Designing an antibody Fv against a bacterial aspartyl-tRNA synthetase

How does an antibody hold a surface that is greasy in one place and charged right beside it? That was the problem posed by this site on a bacterial aspartyl-tRNA synthetase, where methionines and leucines lay among acidic side chains, an arginine and the bare backbone of a glycine.

The target sequence, possibly a single domain of the enzyme, was: MQIILNQTERDILFRQDPTTRHDGGYQSFLIHLQKNTNRATGDLTLTMQDLEKIPRYAFDYGNGGWEGRLKNIFQRHLGLRLGRE

The starting Fv was: VH: DVQLQESGPSLVKPSQTLSLTCSVTGDSKRSHIWSWIRKFPGNRLEYMGYVLRSGVSDYNPSLKSRISITRDTSKNQYYLDLNSVTTEDTATYYCANSSLAYWGQGTLVTVSA VL: DIVLTQSPATLSVTPGNSVSLSCRASQSVSNNLHWYQQKSHESPRLLIKAASTLQSGIPSRFSGSGSGTDFTLSINSVETEDFGMYFCQQSQQFPLTFGGGTKLEIK

Folding the sequences together gives this model.
Amino acid sequence: MQIILNQTERDILFRQDPTTRHDGGYQSFLIHLQKNTNRATGDLTLTMQDLEKIPRYAFDYGNGGWEGRLKNIFQRHLGLRLGRE
Amino acid sequence: DVQLQESGPSLVKPSQTLSLTCSVTGDSKRSHIWSWIRKFPGNRLEYMGYVLRSGVSDYNPSLKSRISITRDTSKNQYYLDLNSVTTEDTATYYCANSSLAYWGQGTLVTVSA
Amino acid sequence: DIVLTQSPATLSVTPGNSVSLSCRASQSVSNNLHWYQQKSHESPRLLIKAASTLQSGIPSRFSGSGSGTDFTLSINSVETEDFGMYFCQQSQQFPLTFGGGTKLEIK
Repeated sequence: MQIILNQTERDILFRQDPTTRHDGGYQSFLIHLQKNTNRATGDLTLTMQDLEKIPRYAFDYGNGGWEGRLKNIFQRHLGLRLGRE
Repeated sequence: DVQLQESGPSLVKPSQTLSLTCSVTGDSKRSHIWSWIRKFPGNRLEYMGYVLRSGVSDYNPSLKSRISITRDTSKNQYYLDLNSVTTEDTATYYCANSSLAYWGQGTLVTVSA
Repeated sequence: DIVLTQSPATLSVTPGNSVSLSCRASQSVSNNLHWYQQKSHESPRLLIKAASTLQSGIPSRFSGSGSGTDFTLSINSVETEDFGMYFCQQSQQFPLTFGGGTKLEIK
């Protein structure tokens, strides 16, 4: 699935420090998404694995910071439950 | 465990729309991506596309504007519509989960005049 | 699209012998390569996920290896229930694609 992130969505995604990529699965996933985003155009291609991870990291680990950030990046593209409802 | 079952007509005429239903039962609350796959005579498998439970979908470019995959979350059903069919659309149609680990039984659809 | 080429197209084996099935990808799929068995009038059955991980409930005589573009499914000591079609499938890139299959038949 190909989407185009707006500037606000890109700013939030790229706020994650790339040196945190080994801190855990969530940070590794955000850095993976950064690497697959053209920051100038907002082009991002989501794999089916990415589409499975987005709502899982947002809702299944009990982390409001993860939920808030993933919603702010993806809600316009995937809806309020990031594809789940 | 998740169970999937395809249903719909077994015979469709050329130029008509092929319409199939995937009924999902069991514990599927964490699964939100549902796929359609078909197998042609001669054992060639083709991935057709998917729909998210939210209604967002994506399709194999080979099927472009002919395909629509939709859902009804209240019934936990997922629908395949394939427009303007030809005899080359004769295949066994399967629905599956996102990882393709759980498949329905498959339904044979013959496109014939 | 990523093309998966399976060889041989048909493999004849005597039960008790071991076999290896090949899948070659037209570009790297990393470890995102999966193996399925399909018998007549049945749905595909996932055997191996992510190149080498045995799916729950699959006998240990099945194993997978490889990464990138070259992958192998191995069946140690083939049993009569193992005859049928075998497909590889990649999940690296949409659309998902399948190999043309290898028919495993009794010699």

Every structure and outcome here was computed, and none was measured. H: and L: mark the binder's heavy and light chains, unprefixed residues belong to the target, and numbering runs sequentially along each chain.

The starting design served as the first lead. It gathered nonpolar side chains around helical Met48 and Leu51, while CDR-H2 made backbone hydrogen bonds to Gly83. H:Arg30 formed a salt bridge with Asp60, and L:Ser91 hydrogen-bonded to Gln49.

1. We began with H:p.Arg53His/H:p.Asp58Leu, which was predicted to make binding far weaker. In CDR-H2, H:Arg53 had bonded backbone to backbone with Gly83 and rested against Arg84, while H:Asp58 had hydrogen-bonded to the Met1 backbone. The variant could not be placed reliably, so neither edit could be singled out, and both were dropped.

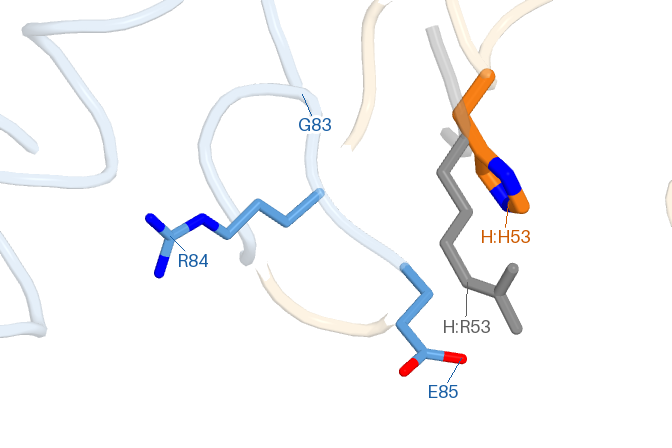
H:p.Arg53His beside Gly83, Arg84 and Glu85, with the old side chain gray, the new one orange and target residues blue. The close-ups each come from a single predicted structure, whose polar contacts are dashed; only those that persist from model to model count as bonds in the text.

2. With H:p.Leu52His/H:p.Ser54Tyr/L:p.Leu96Ile, binding was expected to fall sharply relative to the current lead. H:Leu52 and H:Ser54 had sat against Gly83, and L:Leu96 in CDR-L3 against Met48. Two new rings may have crowded the approach to the glycine, but no dependable pose emerged to show it.

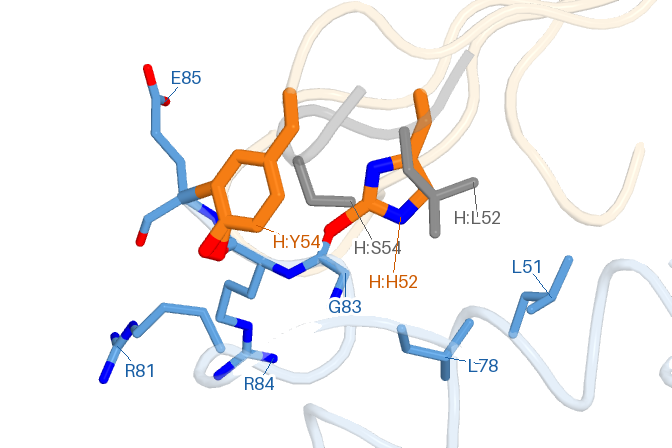
H:p.Leu52His/H:p.Ser54Tyr near Leu51, Leu78, Gly83 and Arg84.

3. Relative to the current lead, H:p.Ser98Asn/L:p.Leu96Tyr made a poorer predicted binder. In CDR-H3, H:Ser98 had only grazed Met48, whereas the asparagine reached Glu52. The tyrosine kept the leucine's contact with Met48 and added a hydrogen bond to its backbone. However, H:Tyr50 left Met48 and H:Asp58 lost its bond to Met1, which may have outweighed the gains.

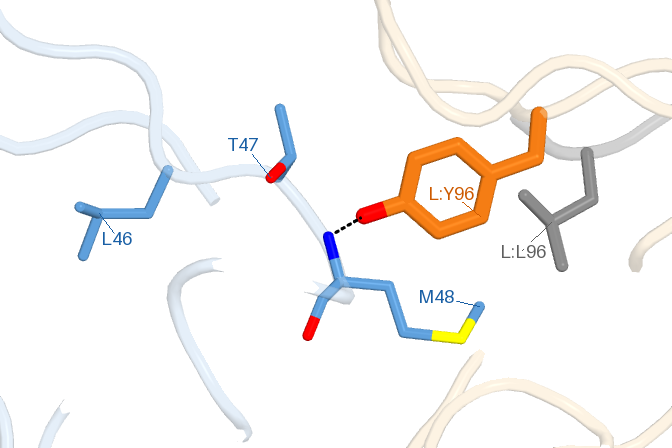
L:p.Leu96Tyr beside Leu46, Thr47 and Met48.

4. H:p.Arg53Tyr, on this prediction, weakened binding. The backbone bond to Gly83 survived, and the ring touched Glu85 as well as Arg84. Elsewhere, L:Asn32 gained a hydrogen bond to Gln49, but the salt bridge from H:Arg30 to Asp60 broke. That break, or the removal of a positive charge near Glu85, could have been the cost. The starting design remained the lead.

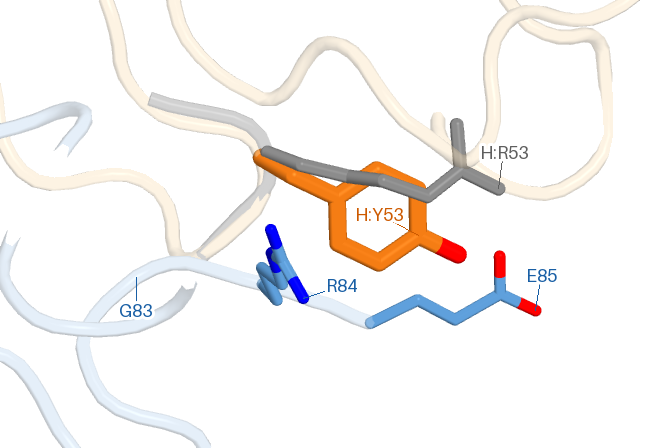
H:p.Arg53Tyr with Gly83, Arg84 and Glu85.

5. Once H:p.Ser35Leu/H:p.Ser54Pro/L:p.Ser91Thr went in, binding was expected to increase. In CDR-H1, H:Ser35 had scarcely reached Met48, whereas leucine settled against it, a natural pairing of nonpolar side chains. Proline, which has no backbone NH, stayed against Gly83 but lost the hydrogen bond, and L:Thr91 preserved the bonds to Gln49. Nearby, H:Ile33 met Met48 as H:Tyr47 and H:Tyr50 left it. All three edits passed into the current lead, their separate effects unresolved.

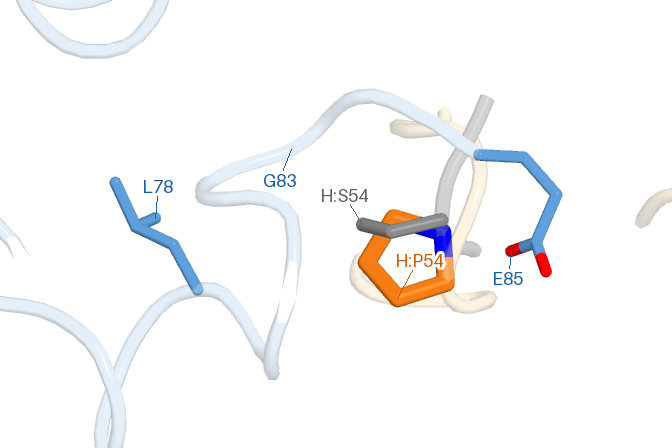
H:p.Ser54Pro near Leu78, Gly83 and Glu85.

6. Against that lead, H:p.Pro54Ser/L:p.Thr91Ser gave a better predicted binder and was kept. H:Ser54 recovered its backbone bond to Gly83, a plausible source of the gain, although the two reversions were not separated. L:Ser91 held Gln49 as the threonine had. The current lead now differed from the start only by H:p.Ser35Leu, so the net improvement belonged to that leucine.

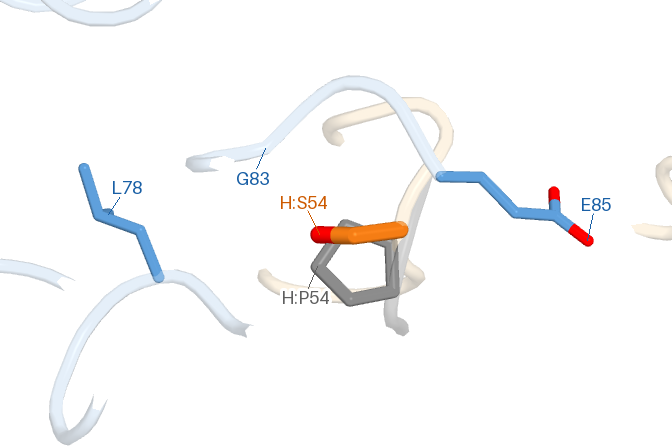
H:p.Pro54Ser near Leu78, Gly83 and Glu85.

7. H:p.His32Asn/L:p.Phe94Met was computed to make binding much weaker. In CDR-H1, H:His32 had hydrogen-bonded to the Leu51 backbone while touching Glu52, Pro55, Gly83 and Arg84. Asparagine retained only Gly83 and Arg84. In CDR-L3, L:Phe94 had covered Thr47, Met48 and Leu51, but methionine reached only Met48. The Asp60 salt bridge also vanished. Losing either ring could have mattered.

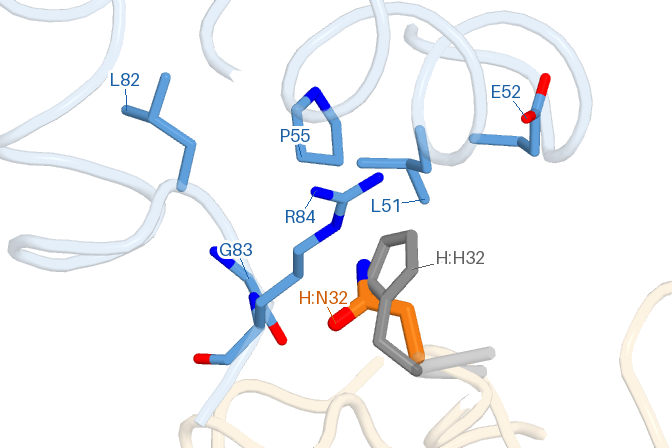
H:p.His32Asn among Leu51, Glu52, Pro55, Gly83 and Arg84.

8. With H:p.Arg53Ile, binding was expected to decrease. Like tyrosine earlier, isoleucine kept the Gly83 bond and the Arg84 contact and added Glu85, while H:Arg30 lost its packing against Asp60. Both uncharged replacements had now fallen short, suggesting that arginine's charge suited this neighborhood.

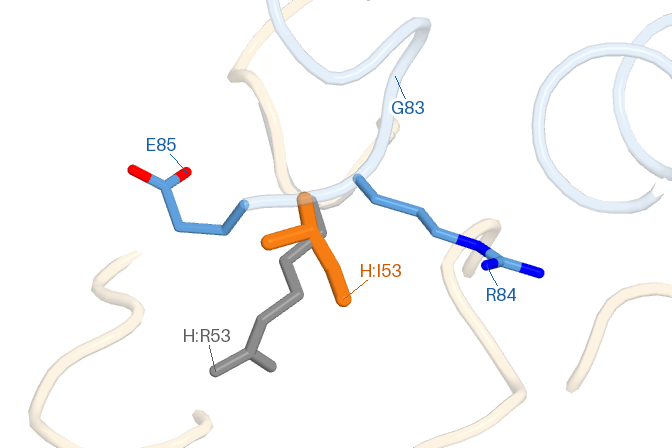
H:p.Arg53Ile with Gly83, Arg84 and Glu85.

9. Compared with the current lead, H:p.Ser54Thr made a poorer binder in the model. Threonine kept serine's hold on Gly83, added a hydrogen bond to the Leu78 backbone and touched Glu85. These contacts did not explain the result, though the extra methyl may have fitted awkwardly so close to the target's backbone.

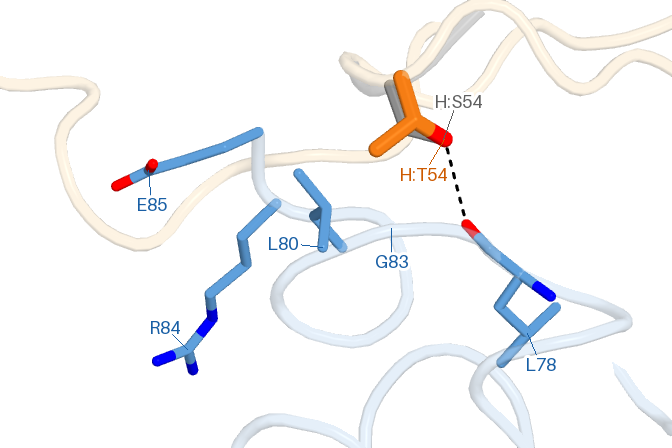
H:p.Ser54Thr near Leu78, Gly83 and Glu85.

10. H:p.Tyr50Phe was predicted to strengthen binding. This CDR-H2 ring had rested on Leu51, and without its hydroxyl it also lay against Met1. Around it, H:Ser54 bonded to the Leu78 backbone, H:Val56 reached Leu78 and H:Asp58 touched Met1. Removing a polar group apparently let the loop settle onto a nonpolar patch. The edit joined H:Leu35 in the current lead.

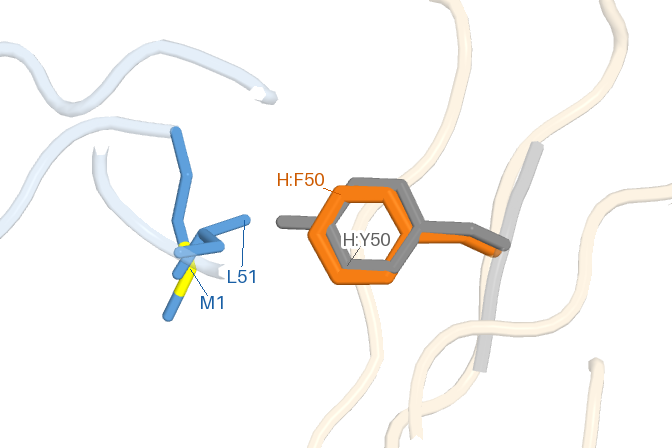
H:p.Tyr50Phe beside Met1 and Leu51.

11. For H:p.Ile33Glu/H:p.Phe50Gly, expected binding dropped steeply. H:Ile33 had contacted Met48, Leu51 and Glu52, and H:Phe50 had spanned Met1 and Leu51. No trustworthy pose was found. Placing an acid near Glu52 and stripping away the ring were both plausible causes.

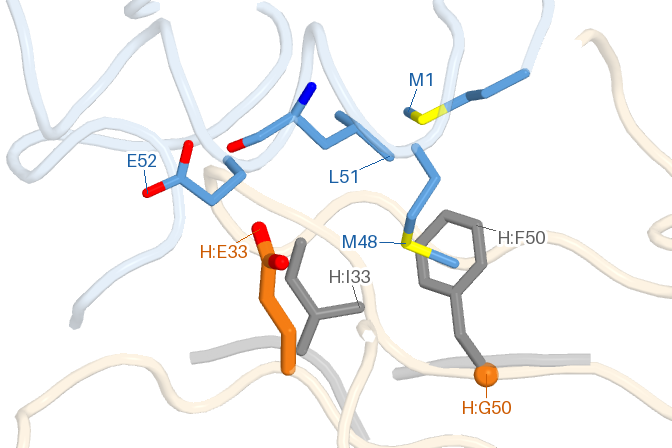
H:p.Ile33Glu/H:p.Phe50Gly laid onto the earlier design's pose, with Met1, Met48, Leu51 and Glu52.

12. Next, H:p.Phe50Ile/H:p.Val56Phe made a far poorer predicted binder than the current lead. Isoleucine lost Met1 and merely brushed Met48 and Leu51, while H:Phe56 reached the same Met1 and Leu78 as the smaller valine had. Hydrophobicity alone seemed insufficient at H:50, although crowding at H:56 could also have contributed.

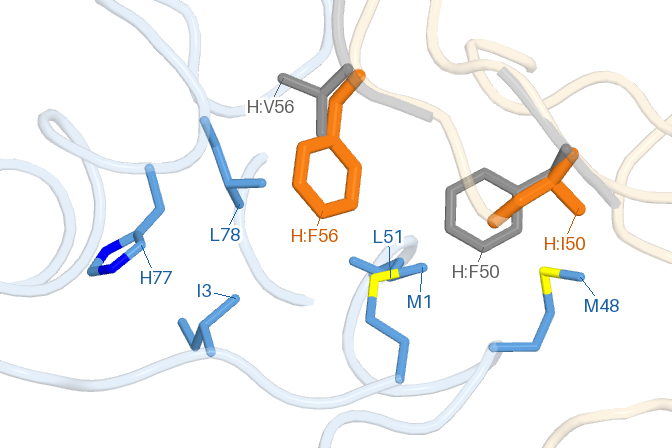
H:p.Phe50Ile/H:p.Val56Phe among Met1, Met48, Leu51 and Leu78.

13. H:p.Asp58Ile/L:p.Asn32Leu, by this prediction, weakened binding greatly. H:Asp58 had touched Met1, and L:Asn32 in CDR-L1 had made a hydrogen bond to Gln49, something a leucine side chain cannot do. The variant's placement was too uncertain to reveal new contacts or to show which polar group was missed more.

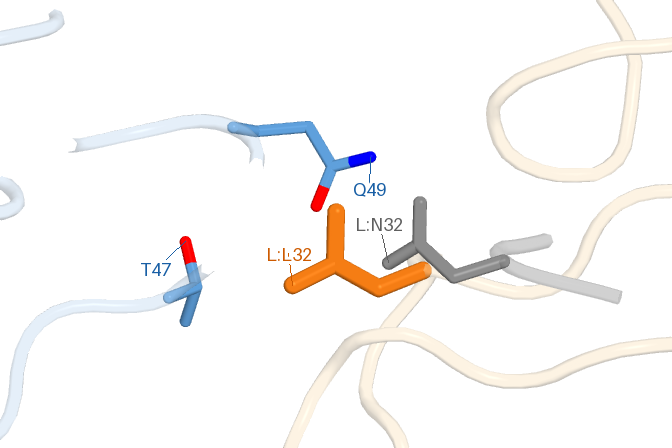
L:p.Asn32Leu beside Thr47 and Gln49.

14. With H:p.His32Asn/H:p.Leu35Ser/L:p.Gln93Asn, binding was expected to fall far below the current lead. H:Asn32 lost the Leu51 backbone bond and kept only Arg84, H:Ser35 hardly reached Met48, and the Asp60 salt bridge disappeared, as in trial 7. Neither residue at L:93 made a lasting contact, so the heavy-chain edits were the likelier causes.

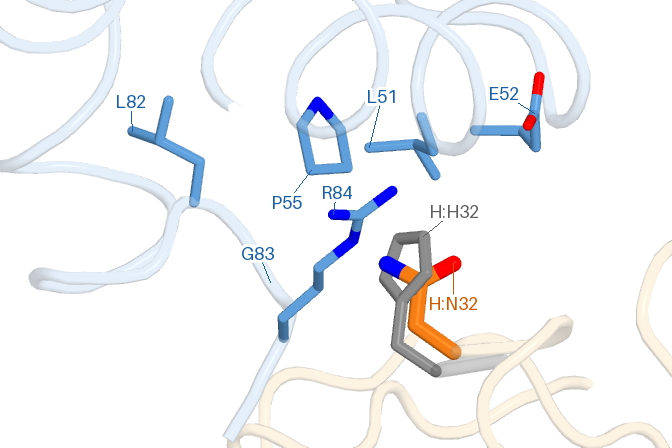
H:p.His32Asn with Leu51, Pro55, Gly83 and Arg84.

15. Relative to the current lead, H:p.Leu52Ser produced a much poorer modelled binder. Serine still touched Gly83, but H:Phe50 lost Met1, H:Ile33 lost Glu52 and H:Arg30 no longer leaned on Arg84. The leucine's bulk may therefore have helped to position other interface residues.

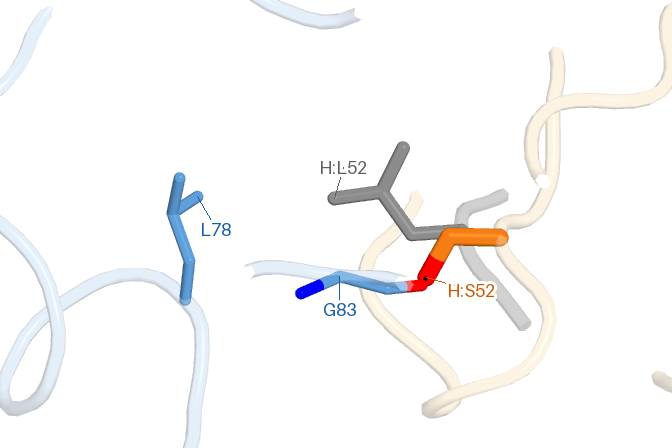
H:p.Leu52Ser near Leu78 and Gly83.

16. H:p.Lys29Tyr/H:p.Ser54Leu was predicted to make binding far weaker. In CDR-H1, H:Lys29 had made no stable contact, and tyrosine only skimmed Arg84. H:Leu54 gave up serine's bonds to Leu78 and Gly83, and neighboring H:Arg53 lost its Gly83 bond too. Leucine was probably too large for this spot, though it was not tested alone.

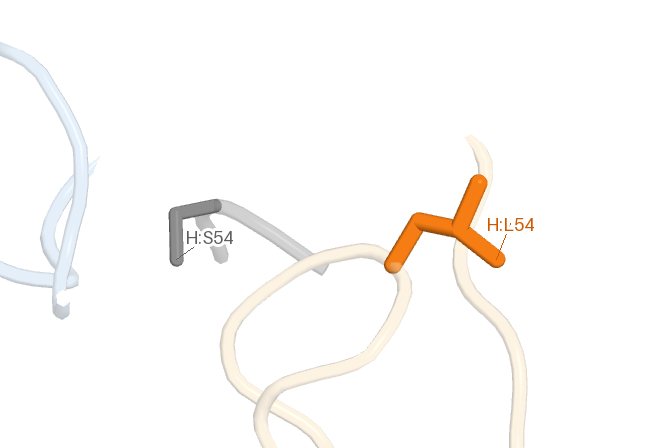
H:p.Ser54Leu, with the old binder laid onto the new pose.

The best design overall came from trial 10. It carried H:p.Ser35Leu/H:p.Tyr50Phe and was predicted to bind far better than the start.

Its sequence was: VH: DVQLQESGPSLVKPSQTLSLTCSVTGDSKRSHIWLWIRKFPGNRLEYMGFVLRSGVSDYNPSLKSRISITRDTSKNQYYLDLNSVTTEDTATYYCANSSLAYWGQGTLVTVSA VL: DIVLTQSPATLSVTPGNSVSLSCRASQSVSNNLHWYQQKSHESPRLLIKAASTLQSGIPSRFSGSGSGTDFTLSINSVETEDFGMYFCQQSQQFPLTFGGGTKLEIK

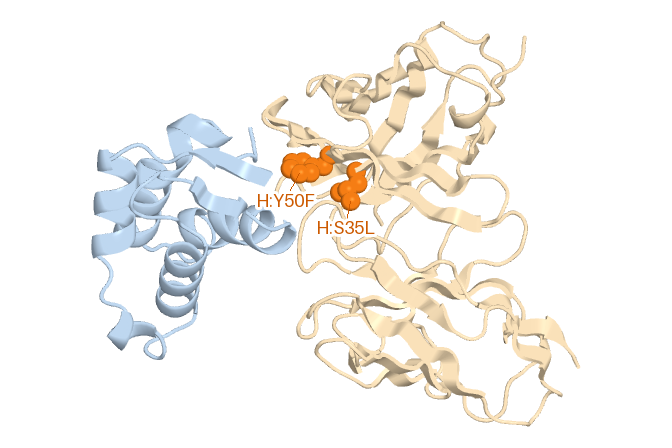
The final complex, with the target pale blue, the binder pale orange and the side chains changed by H:p.Ser35Leu/H:p.Tyr50Phe as orange spheres.

So what did this target want? The predictions favored well-fitted nonpolar cover for Met1, Met48 and Leu51, most clearly leucine at H:35 and phenylalanine at H:50, with H:Ile33 and L:Phe94 alongside. At Gly83, they favored a close backbone approach, with a bulky leucine at H:52, a positive arginine at H:53 and a small serine at H:54. The preferred design also kept H:His32 bonded to the Leu51 backbone, H:Arg30 paired with Asp60, and L:Asn32 and L:Ser91 bonded to Gln49, although none of these was tested alone.

The predictions argued against shrinking H:52, neutralizing H:53 or enlarging H:54. With less certainty, because those edits came in combinations, they also argued against removing the rings at H:32, H:50 and L:94, putting an acid at H:33, or making H:58 and L:32 greasy. Extra contacts alone did not ensure better predicted binding.